Designing a minibinder against a Desulfocapsaceae glutaredoxin family protein

The target was a glutaredoxin family protein from Desulfocapsaceae.

Target sequence: MKITLYKSALCPRCHFARKSLNELLADRDDIELEVVDILTSPARTLRDGVKLIPAIKAGDKKLSGVYLNKNDIAIFLEDAARG

Starting binder sequence: SEVREIIEELREGMRMLRRILRRLERRPSLRRLREHREVLEWIDEYLEMMMRKGVFADDPELRRVYREAFREVRRAIRRLRRMIRREERREEND

Folding the sequences together gives this model.
């Protein structure tokens, strides 16, 4: 399963979301993580319908929010894996 | 520390923004100008919200760098708007 994280270096809460993802994916070999910086890839960001960061996309499912915590991300990953 | 890491990320983001603006001034394209402005407007809303909530109030250096980044983003948006108006006038005269 492929997961895309949309972030920016200008986004402090994106730092925590990325760390949470790294921790949750450390023992998951079935999930591939791609990271997109919205400043350097604005066209892709807009095409993918991202309007709030941090954002995580898995297929057609998206999770976004200013305060994405590790538990929120874990629930999203489990839901997406079932899909 | 995590605070130190966030400060370094903010500084890298500001450097990245300056490089992007220089490139856009050298080779303007209405499409690219508008795309970057839209993304920066989202970052502006995000930074403003975080400032209002006082999320970084506990560390004076982080708060200072954060405010600097916010000012840089707002300055970049104004600069992009000027570049967009300039390019729109050129196309209008074609």
């Amino acid at each position: 399963m492929k997961i895309t994280l949309y972030k920016s270096a200008l986004c402090p809460r994106c730092h925590f979301a990325r760390k949470s993802l790294n921790e949750l994916l450390a023992d998951r070999d079935d999930i591939e993580l791609e990271v997109v910086d919205i400043l350097t890839s604005p066209a892709r960001t807009l095409r993918d319908g991202v309007k709030l960061i941090p954002a995580i996309k898995a297929g057609d499912k998206k999770l976004s929010g200013v305060y994405l915590n590790k538990n929120d991300i874990a629930i999203f990953l489990e839901d997406a894996a079932r899909g | 520390s995590e605070v130190r890491e966030i400060i370094e990320e903010l500084r890298e983001g500001m450097r990245m923004l300056r490089r992007i603006l220089r490139r856009l001034e050298r080779r303007p394209s209405l499409r690219r100008l508008r795309e970057h402005r839209e993304v920066l407007e989202w970052i502006d809303e995000y930074l403003e919200m975080m400032m209002r909530k006082g999320v970084f109030a506990d560390d004076p250096e982080l708060r200072r760098v954060y405010r600097e980044a916010f000012r840089e983003v707002r300055r970049a948006i104004r600069r992009l708007r000027r570049m967009i108006r300039r390019e729109e006038r050129r196309e209008e005269n074609d």

All structures and binding effects described here are computed predictions, not experimental findings.

The first variant made the edits E2F, L10I and M50R in the starting binder, which served as the template, or best design so far. Binder Glu2 had formed a salt bridge with target Lys19, Leu10 had touched target Leu10 and Pro12, and Met50 had touched target Arg13 and Tyr67. Together the edits brought a predicted decline in binding. Phe2 gave up the salt bridge, Ile10 only grazed the target, and Arg50 placed its positive charge near that of target Arg13. Any of these could have contributed.

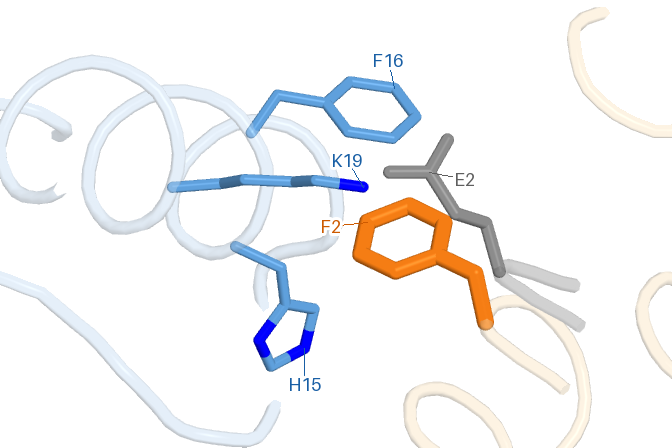
E2F beside target His15, Phe16 and Lys19, with the old side chain gray, the new one orange and the target residues blue. Here and below, any dashes link polar atoms that lie close in one sampled model; the text goes by what most predictions agree on, which may be fewer bonds.

H36Y replaced a histidine in the binder's second helix that hydrogen-bonded to the backbone of target Leu39 and rested on Pro42. The substitution reduced predicted affinity. Tyr36 kept both interactions, but binder Glu35 lost contact with Pro42, so the larger ring may have disturbed its neighbor.

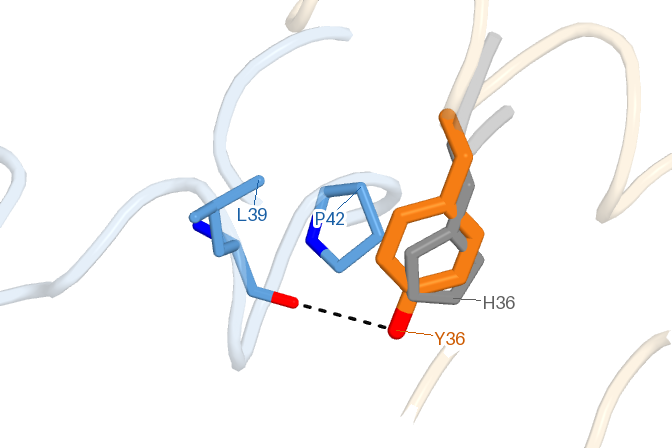
H36Y beside target Leu39 and Pro42.

Y66F removed the hydroxyl from a tyrosine in the binder's third helix that lay against target Pro12. In the model, this variant looked neither better nor worse than the template and was not retained. Phe66 still met Pro12, suggesting that the ring sufficed for this contact.

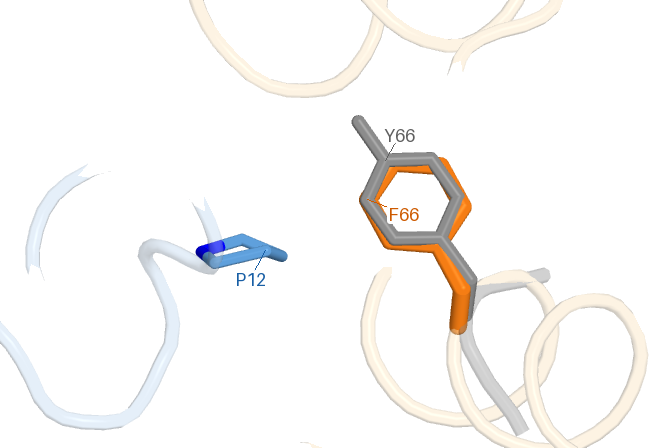
Y66F beside target Pro12.

E35Y changed a second-helix glutamate that lay across target Pro42, Ala43 and Leu46. The result was a decline in predicted binding. Tyr35 touched the same residues, so the contacts did not explain the loss.

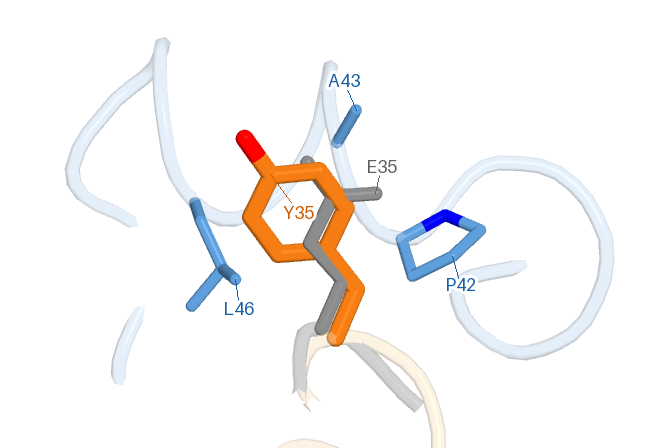
E35Y beside target Pro42, Ala43 and Leu46.

E9I replaced a first-helix glutamate that hydrogen-bonded to target His15. The substitution lowered computed affinity. Ile9 touched target Ala9 and His15, but its hydrocarbon side chain could not form the hydrogen bond, and binder Ile6 lost contact with His15. That histidine probably suited a polar partner.

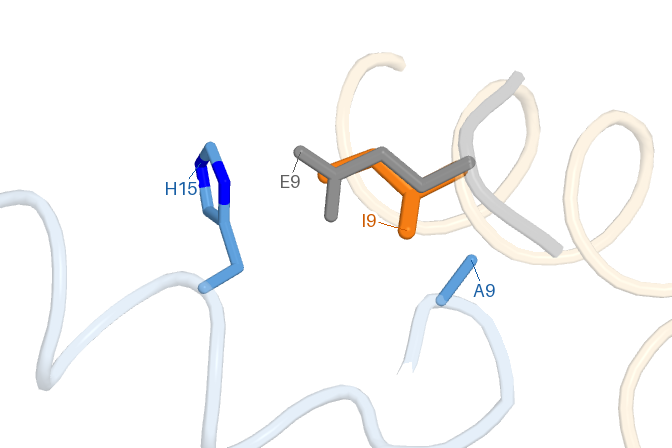
E9I beside target Ala9 and His15.

The next variant combined G13Y, I20P and I43L. Binder Gly13 had sat lightly against target Ala9, Leu10 and Leu39, Ile20 had touched Leu39, and Ile43 had met Leu10, Ile38 and Leu39. It was predicted to be a far worse binder than the template. Tyr13 gained hydrogen bonds to target Ser8 and Asp37, but Pro20 made no lasting contact and Leu43 lost Ile38. Proline may have distorted the first helix, or tyrosine may have crowded the space left by glycine.

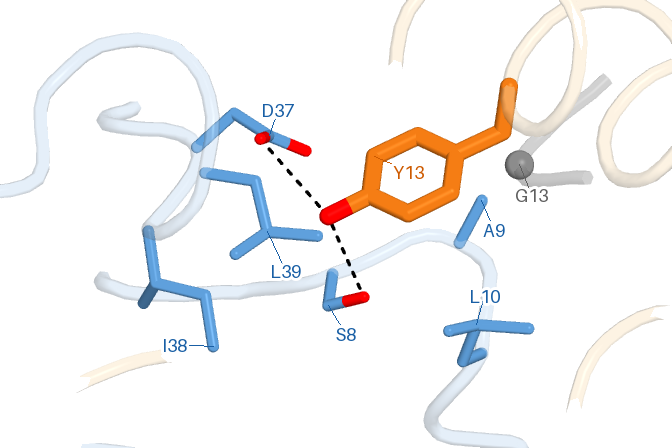
G13Y beside target Ser8, Ala9, Leu10, Asp37, Ile38 and Leu39.

W42Y shrank a second-helix tryptophan that spanned target Leu46, Val50 and Lys51. Predicted binding improved, and this variant became the template. Tyr42 kept only the Lys51 contact, while binder Val39 reached target Thr45. The smaller ring may have let the helix settle more comfortably.

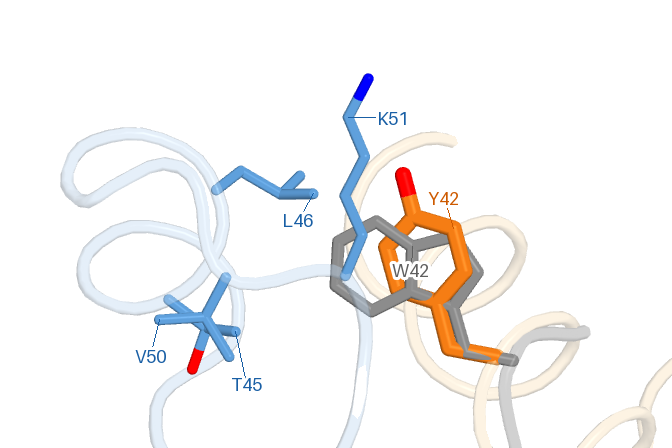
W42Y beside target Thr45, Leu46, Val50 and Lys51.

Y42M then replaced that tyrosine, which leaned on target Lys51, while E72V altered a third-helix residue with no persistent target contact. The pair was about neutral for predicted affinity, and the template stayed. Flexible Met42 reached target Val50, Lys51 and Leu52, while Val72 remained outside the interface. Broader contact brought no net gain here.

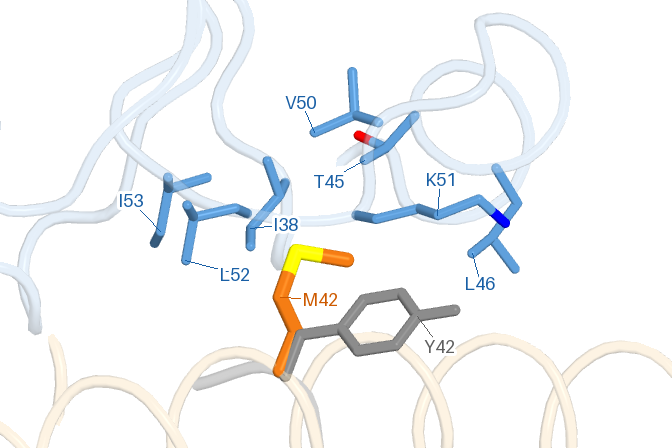
Y42M beside target Ile38, Thr45, Leu46, Val50, Lys51, Leu52 and Ile53.

L17F, I20R and E35A came together. Binder Leu17 had touched target Leu39, Ile20 had met Leu39 and Thr40, and Glu35 had covered Pro42, Ala43 and Leu46. The modelled variant looked like a much worse binder than the template. Phe17 kept Leu39, but Arg20 left it and hydrogen-bonded to the Thr40 backbone, and Ala35 retained only Pro42. Poorer coverage of these nonpolar surfaces was a plausible cause.

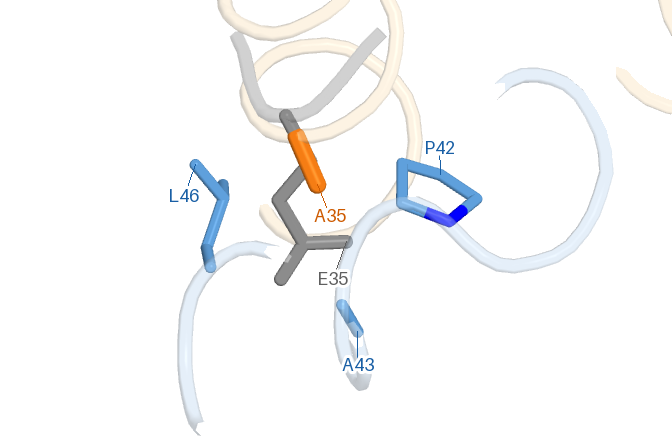
E35A beside target Pro42, Ala43 and Leu46.

Another variant carried E2S, E9Q and V73F. Binder Glu2 had paired with target Lys19, Glu9 had hydrogen-bonded to His15, and Val73, in the third helix, had brushed target Leu10. What followed was a large decline in predicted binding. Ser2 lost the salt bridge, Gln9 preserved the hydrogen bond, and Phe73 pressed on target Leu10. Lost negative charge or added bulk could have been responsible.

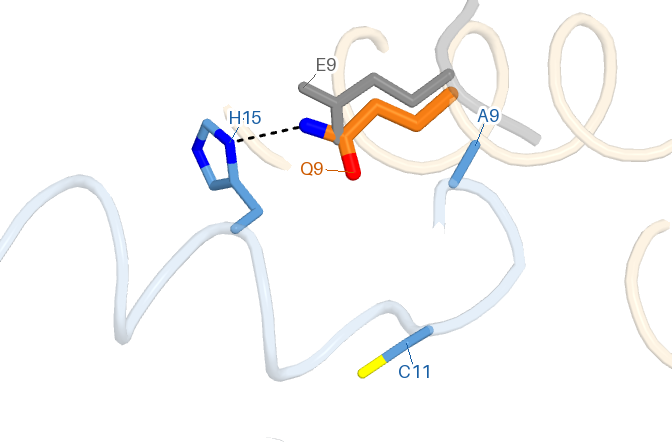
E9Q beside target Ala9, Cys11 and His15.

M14R, Y42M and Y46N were introduced together. Binder Met14 had skimmed target Leu10, and Tyr42 had touched Lys51. Tyr46, in the second helix, had covered target Cys11, Pro12, Arg13 and Val66 and hydrogen-bonded to the Arg13 backbone. The substitutions enhanced predicted affinity, and all three entered the template. Arg14 stayed peripheral, Met42 met target Ile38, Val50, Lys51 and Leu52, and Asn46 hydrogen-bonded to the backbone of target Ile53. A short amide is well suited to an exposed backbone and may have made room for closer packing, although no edit was tested alone.

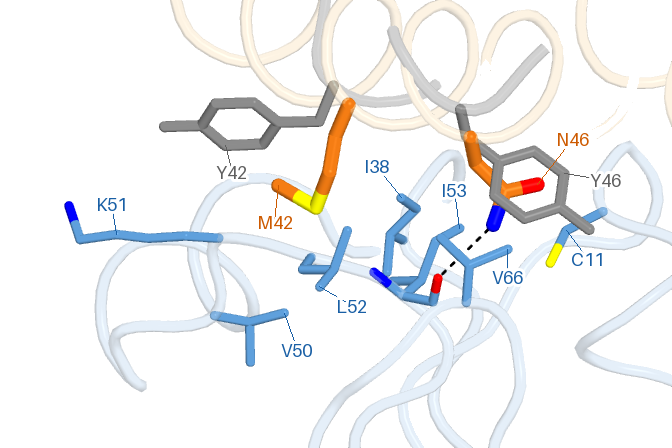
Y46N and Y42M beside target Cys11, Ile38, Val50, Lys51, Leu52, Ile53 and Val66.

H36V and M42Q removed the histidine bonded to the backbone of target Leu39 and the methionine lying along target Ile38, Val50, Lys51 and Leu52. By prediction, this variant bound about as well as the template, and it was set aside. Val36 made only glancing contact, while Gln42 kept Lys51 and hydrogen-bonded to the Val50 backbone. The new bond may have offset the lost one, or neither mattered greatly.

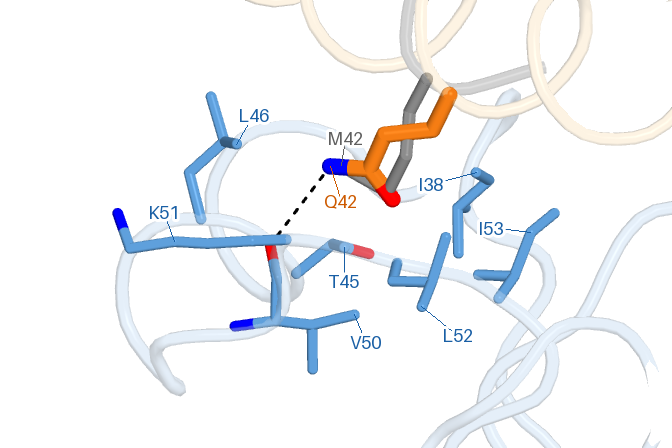
M42Q beside target Ile38, Thr45, Leu46, Val50, Lys51, Leu52 and Ile53.

L40V and Y66F changed binder Leu40, which rested on target Leu39, and Tyr66, which rested on target Pro12. The pair gave an improvement in predicted binding and was carried into the template. Val40 scarcely reached Leu39, Phe66 kept Pro12, and binder Leu17 gained contact with target Leu10. The earlier neutrality of Y66F pointed toward repacking around Val40, but that test had used a different template, so the credit remained uncertain.

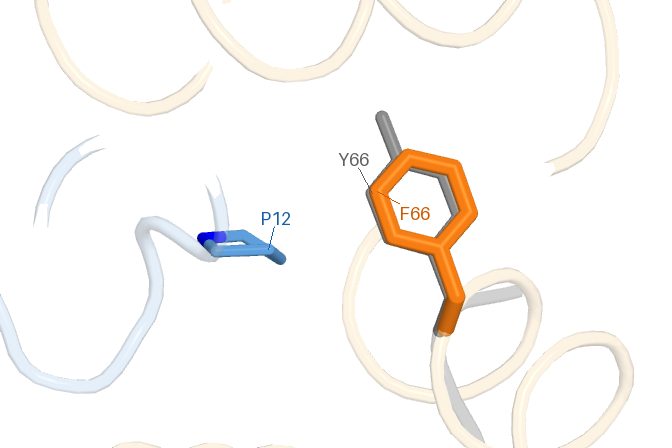
Y66F beside target Pro12.

E35M and V39R altered neighboring turns of the second helix. Binder Glu35 had touched target Pro42, Ala43 and Leu46, and Val39 had nestled among Ile38, Leu39, Pro42, Thr45 and Leu46. The substitutions reduced computed affinity. Both new residues lost Leu46, as did binder Glu38, and Arg39 also lost Leu39. A long, charged side chain probably fitted this largely nonpolar hollow poorly.

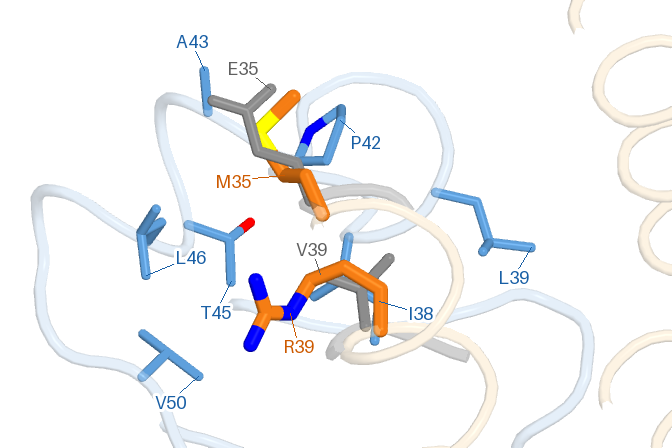
V39R and E35M beside target Ile38, Leu39, Pro42, Ala43, Thr45, Leu46 and Val50.

E9M and V39F replaced the glutamate bonded to target His15 and the valine in that same hollow. The variant looked far worse than the template in predicted binding. Met9 touched target Ala9, Pro12 and His15 without a hydrogen bond. Phe39 lost target Leu39, and binder Met16 did too. The ring may have wedged the surfaces apart, compounding the loss of a polar partner for His15.

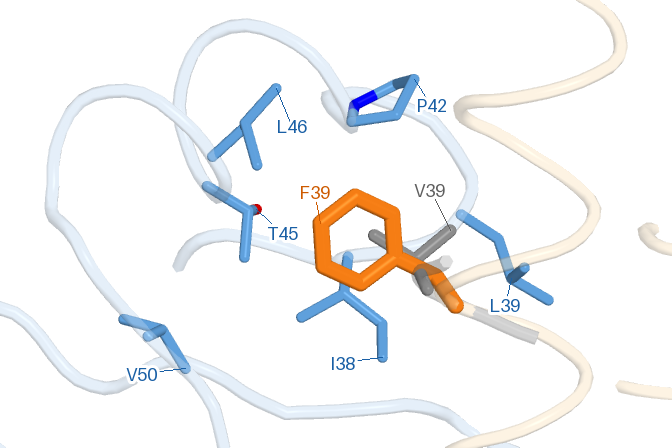
V39F beside target Ile38, Leu39, Pro42, Thr45, Leu46 and Val50.

E2F was paired with F56L. Binder Glu2 had hydrogen-bonded to target His15, touched Phe16 and formed the Lys19 salt bridge, while Phe56, in a loop, had touched target Pro12. There was essentially no shift in predicted binding, and the template was kept. Phe2 lay against His15, Phe16 and Lys19, and Leu56 preserved the Pro12 contact. Binder Glu5 took over the polar bonds to His15 and Lys19, which may have compensated.

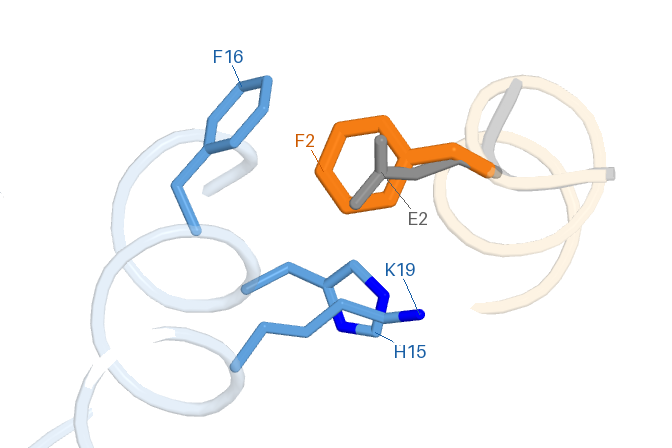
E2F beside target His15, Phe16 and Lys19.

The best design overall carried M14R, L40V, W42M, Y46N and Y66F. It was predicted to bind far better than the starting design, and its interface was modelled with confidence.

Final binder sequence: SEVREIIEELREGRRMLRRILRRLERRPSLRRLREHREVVEMIDENLEMMMRKGVFADDPELRRVFREAFREVRRAIRRLRRMIRREERREEND

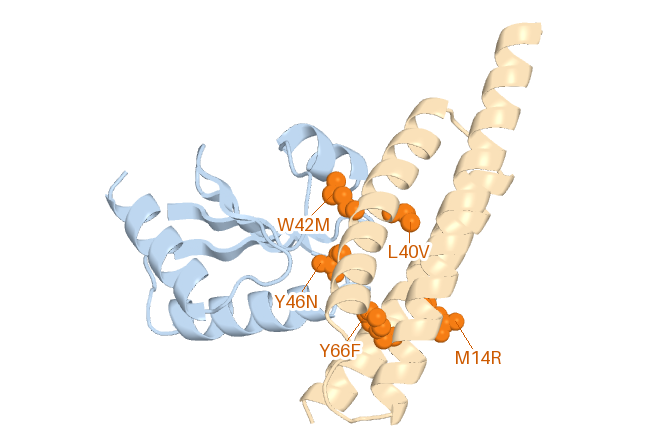
The final complex, with the target pale blue, the binder pale orange and the side chains that differ from the start as orange spheres.

For this target, the predictions favored a nonpolar center with selected polar partners around it. Binder Met16, Leu17, Ile20, Val39 and Ile43 covered the surface formed by target Leu10, Ile38 and Leu39, with compact valine preferred at position 39. Binder Ile6, Leu10, Met50, Phe56 and Phe66 surrounded target Pro12. Glutamate was favored at binder position 9, facing target His15, and at position 35, over target Pro42, Ala43 and Leu46. An acidic partner for target Lys19 also appeared useful, though it could come from position 2 or 5. Position 42 did best with something smaller than tryptophan, and the best design placed asparagine at position 46 against the target Ile53 backbone.

The predictions disfavored tyrosine at binder positions 35 and 36 and a nonpolar residue at position 9. On the weaker evidence of combined edits, they also argued against bulk at positions 13 and 39, proline or arginine at position 20, and positive charge beside target Arg13. Additional contacts alone were no reliable guide to better predicted binding.